The target was a bacterial Xcc1710-like domain-containing protein. Its binding site combined an extended N-terminal segment, the edge of a β-strand and one face of a helix near the C-terminus.

Target sequence: MKFHLADDAGLNLFTGYDIDYVAVNHQHYQASLIVLPDRIVETWPPQSFAALGAAHFEAILEFMPEIVLLGTGSTLRFPHPRLTDALIRAYIGVEVMDTPAACRTYNILASEGRKVAAALLLG

The starting design was a 68-residue minibinder that met this site with a helix and three strands.

Starting sequence: GGFEIDEEKIEEIADLLEEQISDDEEIISRLVPLEEGKYVTATLFKKDGEWYLRIIPFGEKDEDEENQ

Binder strand 3 ran along the target, pairing backbone to backbone with target H4 and A6 at one end and Y17 at the other. The binder's helix covered target M1, F3 and L5, while strands 1 and 2 faced the target helix from R104 to E112. All structures and outcomes were computed, with effects on binding read from models of the complex rather than measured. Each round introduced mutations into the best design so far, the incumbent.

## Round 1: T43L

T43L came out far behind the starting design in the prediction. The threonine, on binder strand 2, had only grazed target S111, yet with leucine there the binder could not be placed reliably. A larger side chain lacking the hydroxyl may have fitted poorly against the target helix, although so light a contact did not by itself explain the loss. The starting design remained the incumbent.

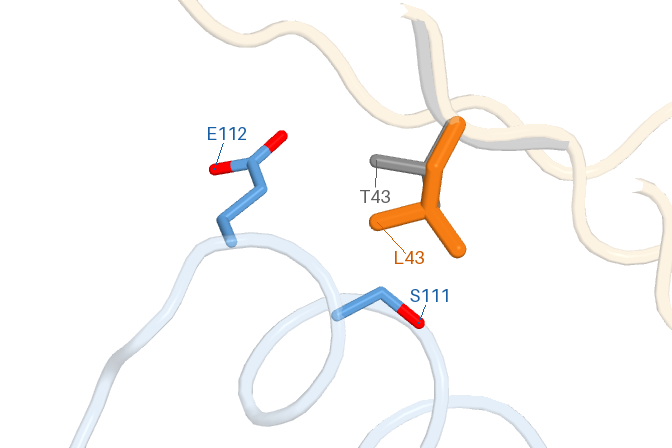
T43L laid onto the earlier design's pose, with the old side chain in gray, the new one in orange and target S111 and E112 in blue. These views use one predicted model apiece and draw its polar contacts as dashes; the discussion ignores those that don't recur across predictions.

## Round 2: Y52H

With Y52H, predicted binding was weaker, and the mutation was dropped. On binder strand 3, tyrosine had rested against target H4 and A6, whereas histidine kept only H4. The smaller, more polar ring probably covered this segment less well. New hydrogen bonds from binder D62 to target T15 and H26, and its contact with A23, did not make up the difference.

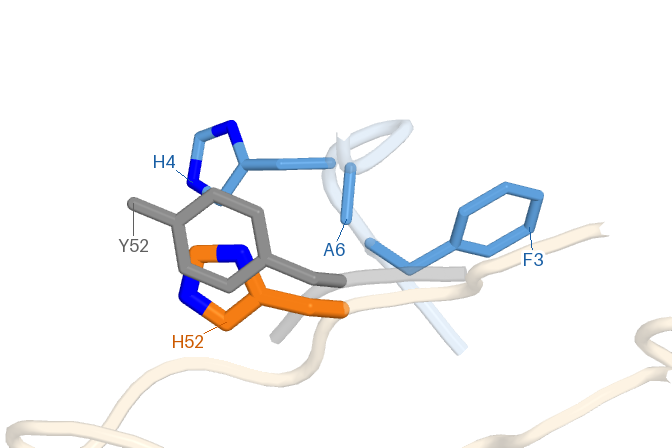
Y52H beside target F3, H4 and A6.

## Round 3: Y52L

Y52L underperformed the incumbent in silico. The tyrosine's contacts with target H4 and A6 gave way to a complex too uncertain to interpret. Since neither histidine nor leucine had matched it, the position appeared to favor a broad aromatic face over hydrophobicity alone. Tyrosine stayed.

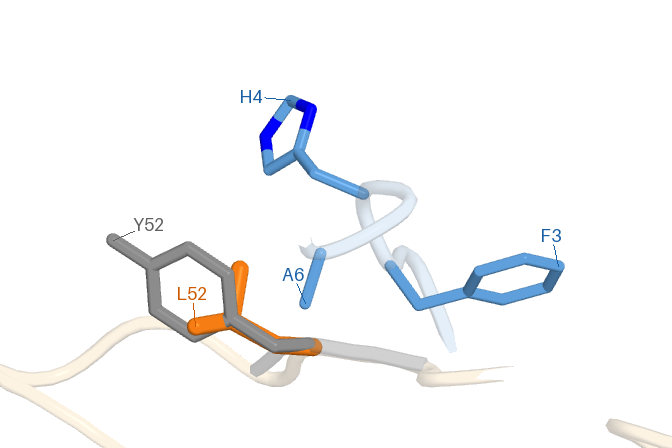
Y52L with target F3, H4 and A6.

## Round 4: I10V/S29N/L31Q

The modelled interaction got weaker with I10V/S29N/L31Q, and none of the three was kept. In the incumbent, I10 on the binder helix had touched target F3 and L5. On strand 1, S29 had formed a backbone hydrogen bond to target E112, and L31 had lain against target R104 and I108. The variant found no dependable arrangement. Loss of nonpolar surface was a plausible cause, but the mutations could not be judged separately.

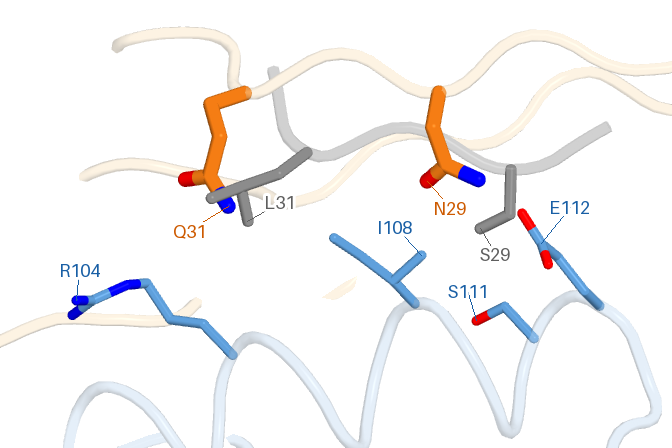
S29N and L31Q near target R104, I108, S111 and E112.

## Round 5: L31V

L31V left predicted binding about the same. Valine touched target R104 and I108 just as leucine had, which suggested that a smaller hydrocarbon side chain could serve this patch. Arginine, though charged at its tip, offers a nonpolar stem for such packing. The incumbent was retained.

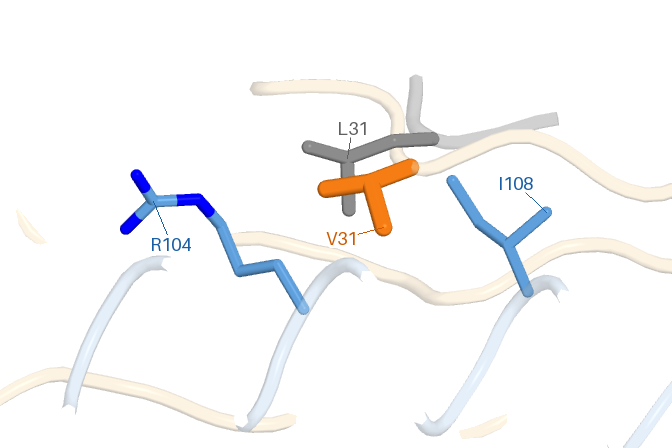
L31V against target R104 and I108.

## Round 6: I28K

I28K came out level with the incumbent in the prediction and was not adopted. Both side chains at this strand 1 position merely brushed target E112, so a positive charge near the glutamate did not yield an ion pair. A salt bridge appeared elsewhere, between binder K61 and target D18, without evident net benefit.

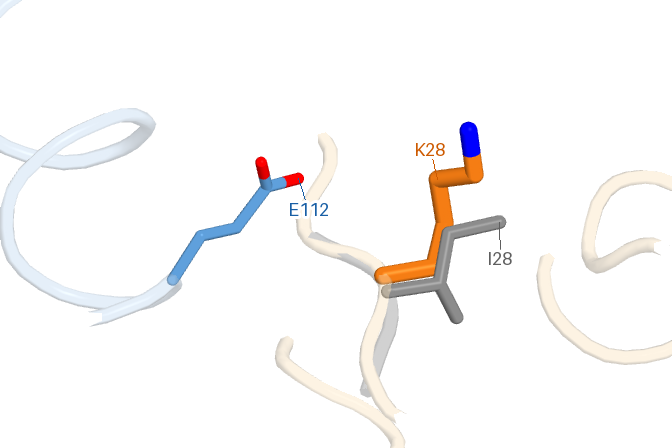
I28K near target E112.

## Round 7: S29N

S29N alone weakened the modelled interaction, so serine stayed. It had sat against target E112 while bonding to it through the backbone, and asparagine left the binder without a reliable placement. A backbone hydrogen bond holds a strand close to its partner, which may have left little room for the larger amide. This mutation could also have accounted for the result of round 4.

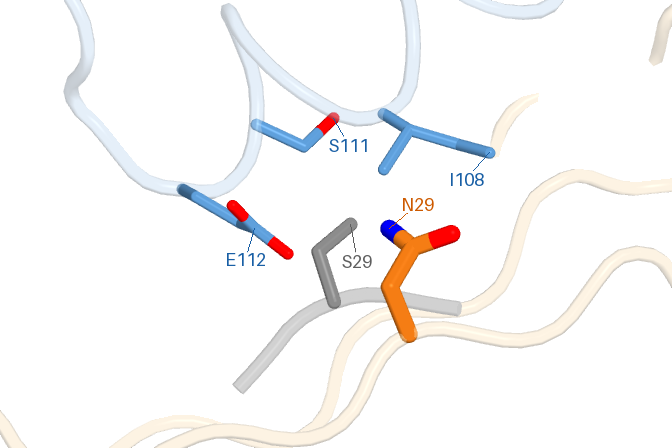
S29N with target I108, S111 and E112.

## Round 8: K9Y/S29N/T43F

K9Y/S29N/T43F fell far behind in the prediction and was discarded. Binder K9 had made no lasting target contact, while S29 and T43 had faced target E112 and S111. No trustworthy complex emerged for the variant. The result agreed with the earlier losses from enlarging positions 29 and 43, but revealed nothing separate about K9Y.

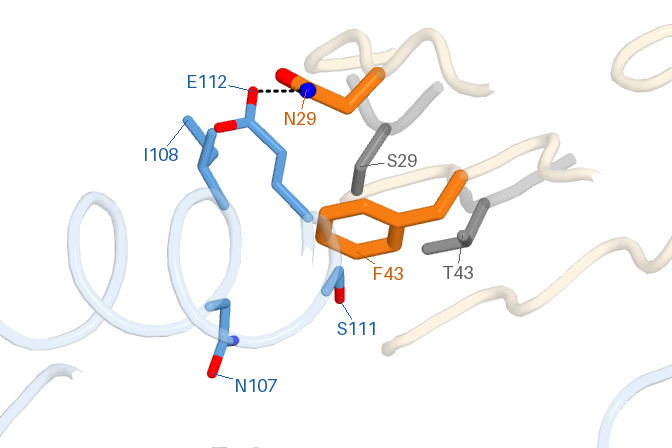
S29N and T43F beside target N107, I108, S111 and E112.

## Round 9: K38P

Predicted binding was weaker with K38P, and the incumbent stood. The lysine, on binder strand 2, had no persistent partner on the target, and the variant's placement was uncertain, so contacts offered no explanation. Proline lacks an amide hydrogen and restricts the backbone, and it may have disturbed the binder's own strand.

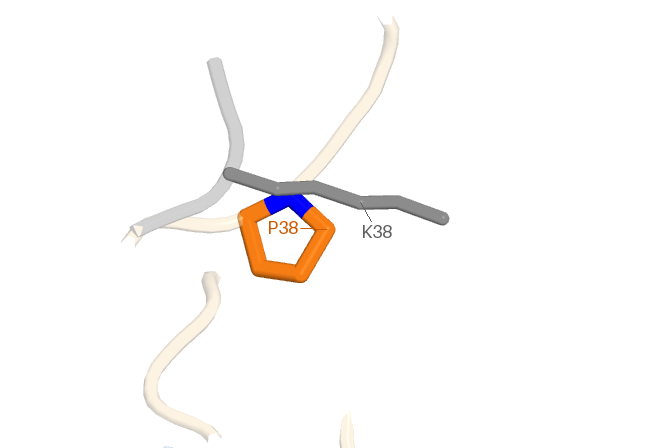
K38P, with no target residue close enough to be drawn.

## Round 10: L31F

L31F outperformed the starting design in silico and became the incumbent. Leucine had touched target R104 and I108, whereas phenylalanine rested on R104 alone, and binder F58 lost its own contact with that arginine. Along strand 3, binder R54 gained a hydrogen bond to the backbone of target D7, and binder G59 paired with the backbone of target T15. Because the ring reached no new residue, the benefit may have come from a small resettling of the wider interface.

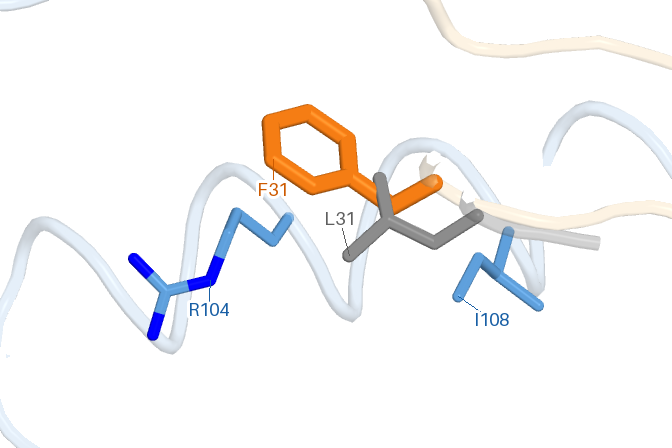
L31F beside target R104 and I108.

## Round 11: I10Y/W51Y/D62L

I10Y/W51Y/D62L made no appreciable difference to the modelled interaction and was not carried forward. Binder Y10 kept target L5 but lost F3. Binder Y51 preserved the tryptophan's contacts with target M1 and F3 and its backbone pairing with H4, while loop position 62 stayed free of the target. The binder helix gained contacts with target M1 as strand 3 lost packing against L5, A6 and A9, changes that may have offset one another.

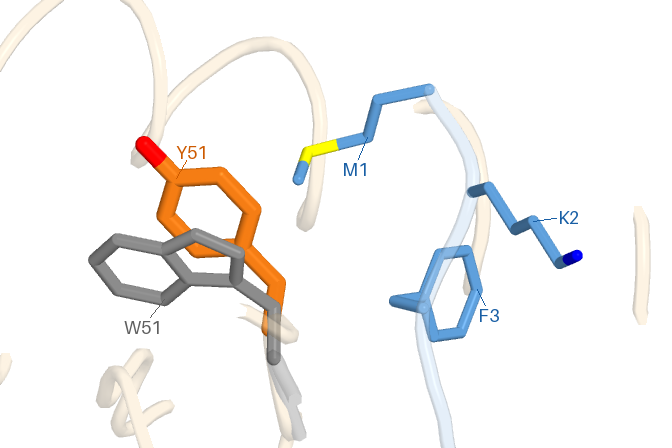
W51Y with target M1, K2 and F3.

## Round 12: G59V

G59V made predicted binding much stronger and joined L31F in the incumbent. Glycine, on binder strand 3, had bonded to the backbone of target T15, and valine extended that pairing to Y17. Binder F31 also reached target I108, while binder I56 left target L13. Glycine is flexible, whereas β-branched valine favors an extended backbone, so the mutation probably held the strand in a shape suited to the target's strand edge.

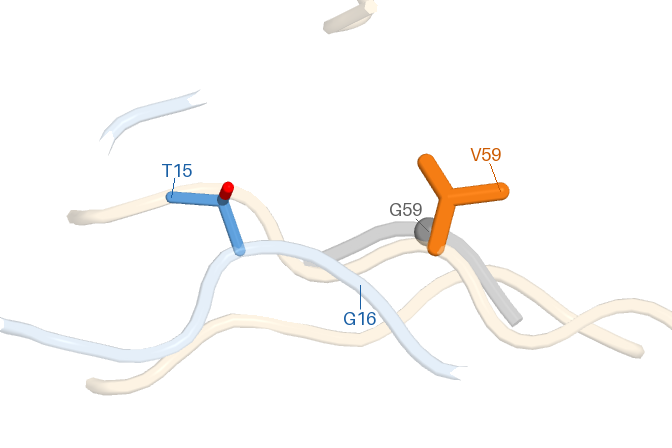
G59V alongside target T15 and G16.

## Round 13: T43F/F58Y/E66D

T43F/F58Y/E66D underperformed by a wide margin in silico and was set aside. Binder F43 touched target S111, as threonine did by this stage. Binder Y58 kept the phenylalanine's contacts with target F14, T15, G16 and C103 but lost Y17, and loop position 66 remained out of contact. Binder F31 lost target I108, although I56 regained target L13. Crowding at position 43 was a reasonable suspect, but the added hydroxyl at 58 could also have contributed.

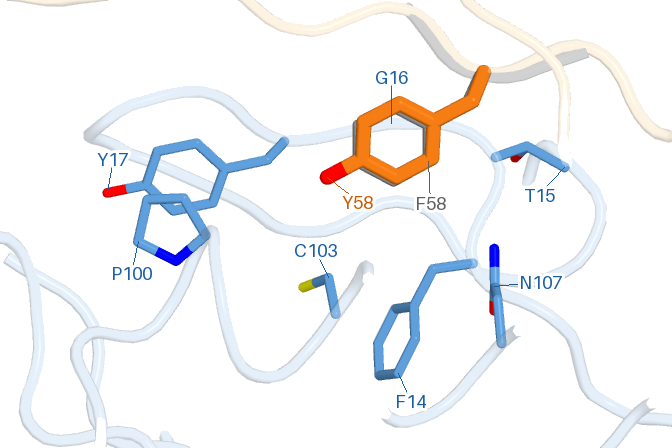
F58Y among target F14, T15, G16, Y17, P100, C103 and N107.

## Round 14: R54V/F58S/K61N

R54V/F58S/K61N finished about even with the incumbent in the prediction and did not replace it. Binder V54 exchanged the arginine's contacts with target D8 and A9 for nonpolar ones with A6 and L13. Binder S58 traded broad aromatic packing for a hydrogen bond to target Y17, and N61 lost hold of target Y17 and D18. The whole binder shifted, releasing target E112 from S29 while forming new contacts with target D18, R104 and S111. The tie therefore seemed to reflect a different fit, and did not show that the old side chains had been idle.

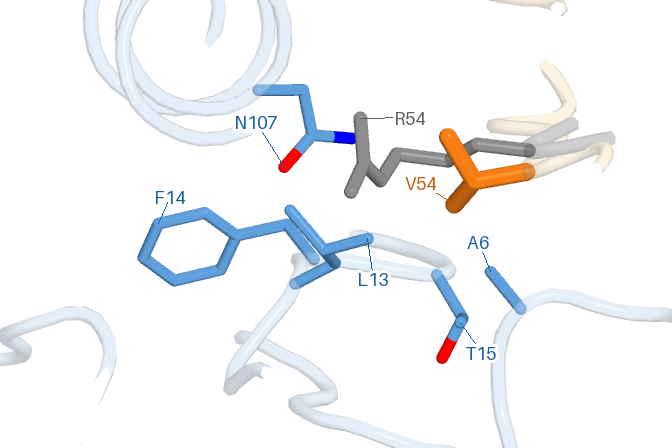
R54V, with the old binder laid onto the new pose, near target A6, L13, F14, T15 and N107.

## Round 15: I28L/T43F/P57E

With I28L/T43F/P57E, the modelled interaction got much weaker, and the incumbent was kept. Binder L28 lost a marginal contact with target E112, and E57 only skimmed target F14 and T15, as proline had, along with H26. Binder F43 spread from target S111 onto E112, while binder T41 lost its hydrogen bond to target N107 and F31 again lost target I108. The ring may have wedged the sheet away from the target helix, although T43F was never tested alone.

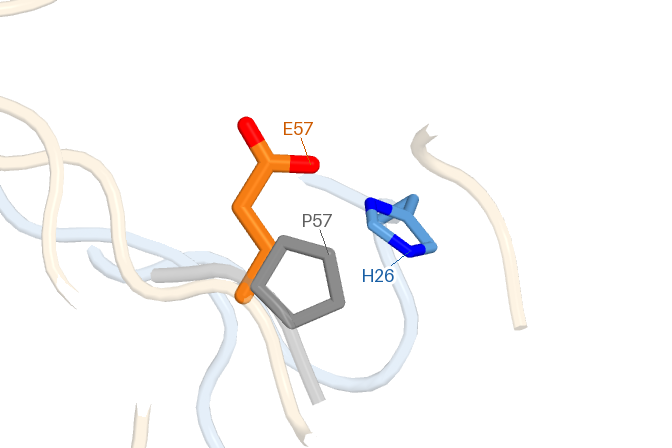
P57E near target H26.

## Round 16: S29A/I55L/D62E

S29A/I55L/D62E came out ahead in the prediction and became the incumbent. Like serine, binder A29 lay against target I108 and E112 and kept the backbone hydrogen bond to E112, which needed no hydroxyl. Positions 55 and 62 had no stable target contact before or after. A methyl group may have suited the neighborhood of I108, but the unchanged contacts did not explain the gain, and no single mutation could be credited.

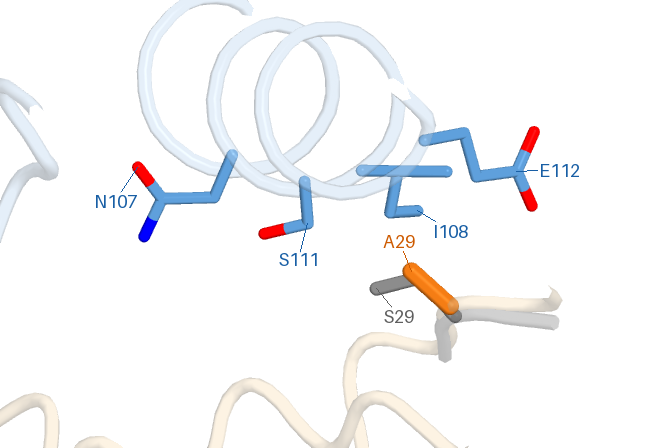
S29A facing target N107, I108, S111 and E112.

## The final design and the target's preferences

The best design carried S29A/L31F/I55L/G59V/D62E. Its interface was modelled with confidence, and its predicted binding was far stronger than that of the starting design.

Final sequence: GGFEIDEEKIEEIADLLEEQISDDEEIIARFVPLEEGKYVTATLFKKDGEWYLRLIPFVEKEEDEENQ

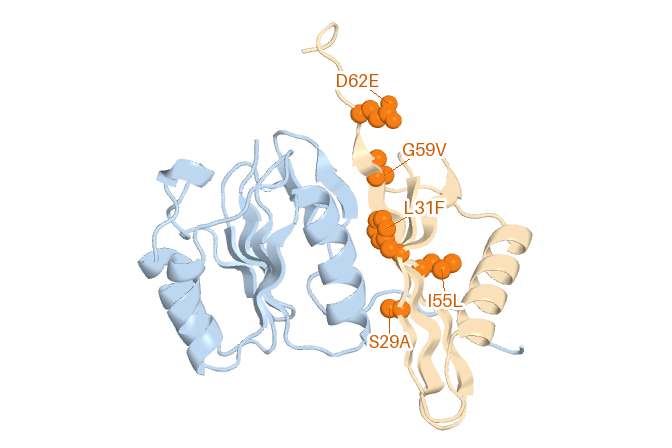
The final complex, with the target in pale blue, the binder in pale orange and the side chains that differ from the start as orange spheres.

The predictions favored a binder whose strand 3 paired with the target backbone at both ends: W51 and L53 with target H4 and A6, and V59 and K61 with target T15 and Y17. Valine in place of glycine at 59 gave the clearest gain, and tyrosine at 52 did better than histidine or leucine. Nonpolar binder residues I10, A14, W51 and L53 gathered around target F3. Binder F58 spanned target F14 to Y17 and C103, although a shifted arrangement managed without that ring.

Against the target helix, the models favored a hydrophobic residue at binder position 31, with phenylalanine the best of those tried, and compact neighbors: alanine or serine at 29 beside target E112, T41 bonded to target N107, and T43 against target S111. The changes to avoid were asparagine at 29, proline at 38 and, above all, bulk at 43, where every variant carrying leucine or phenylalanine fell far behind in the prediction.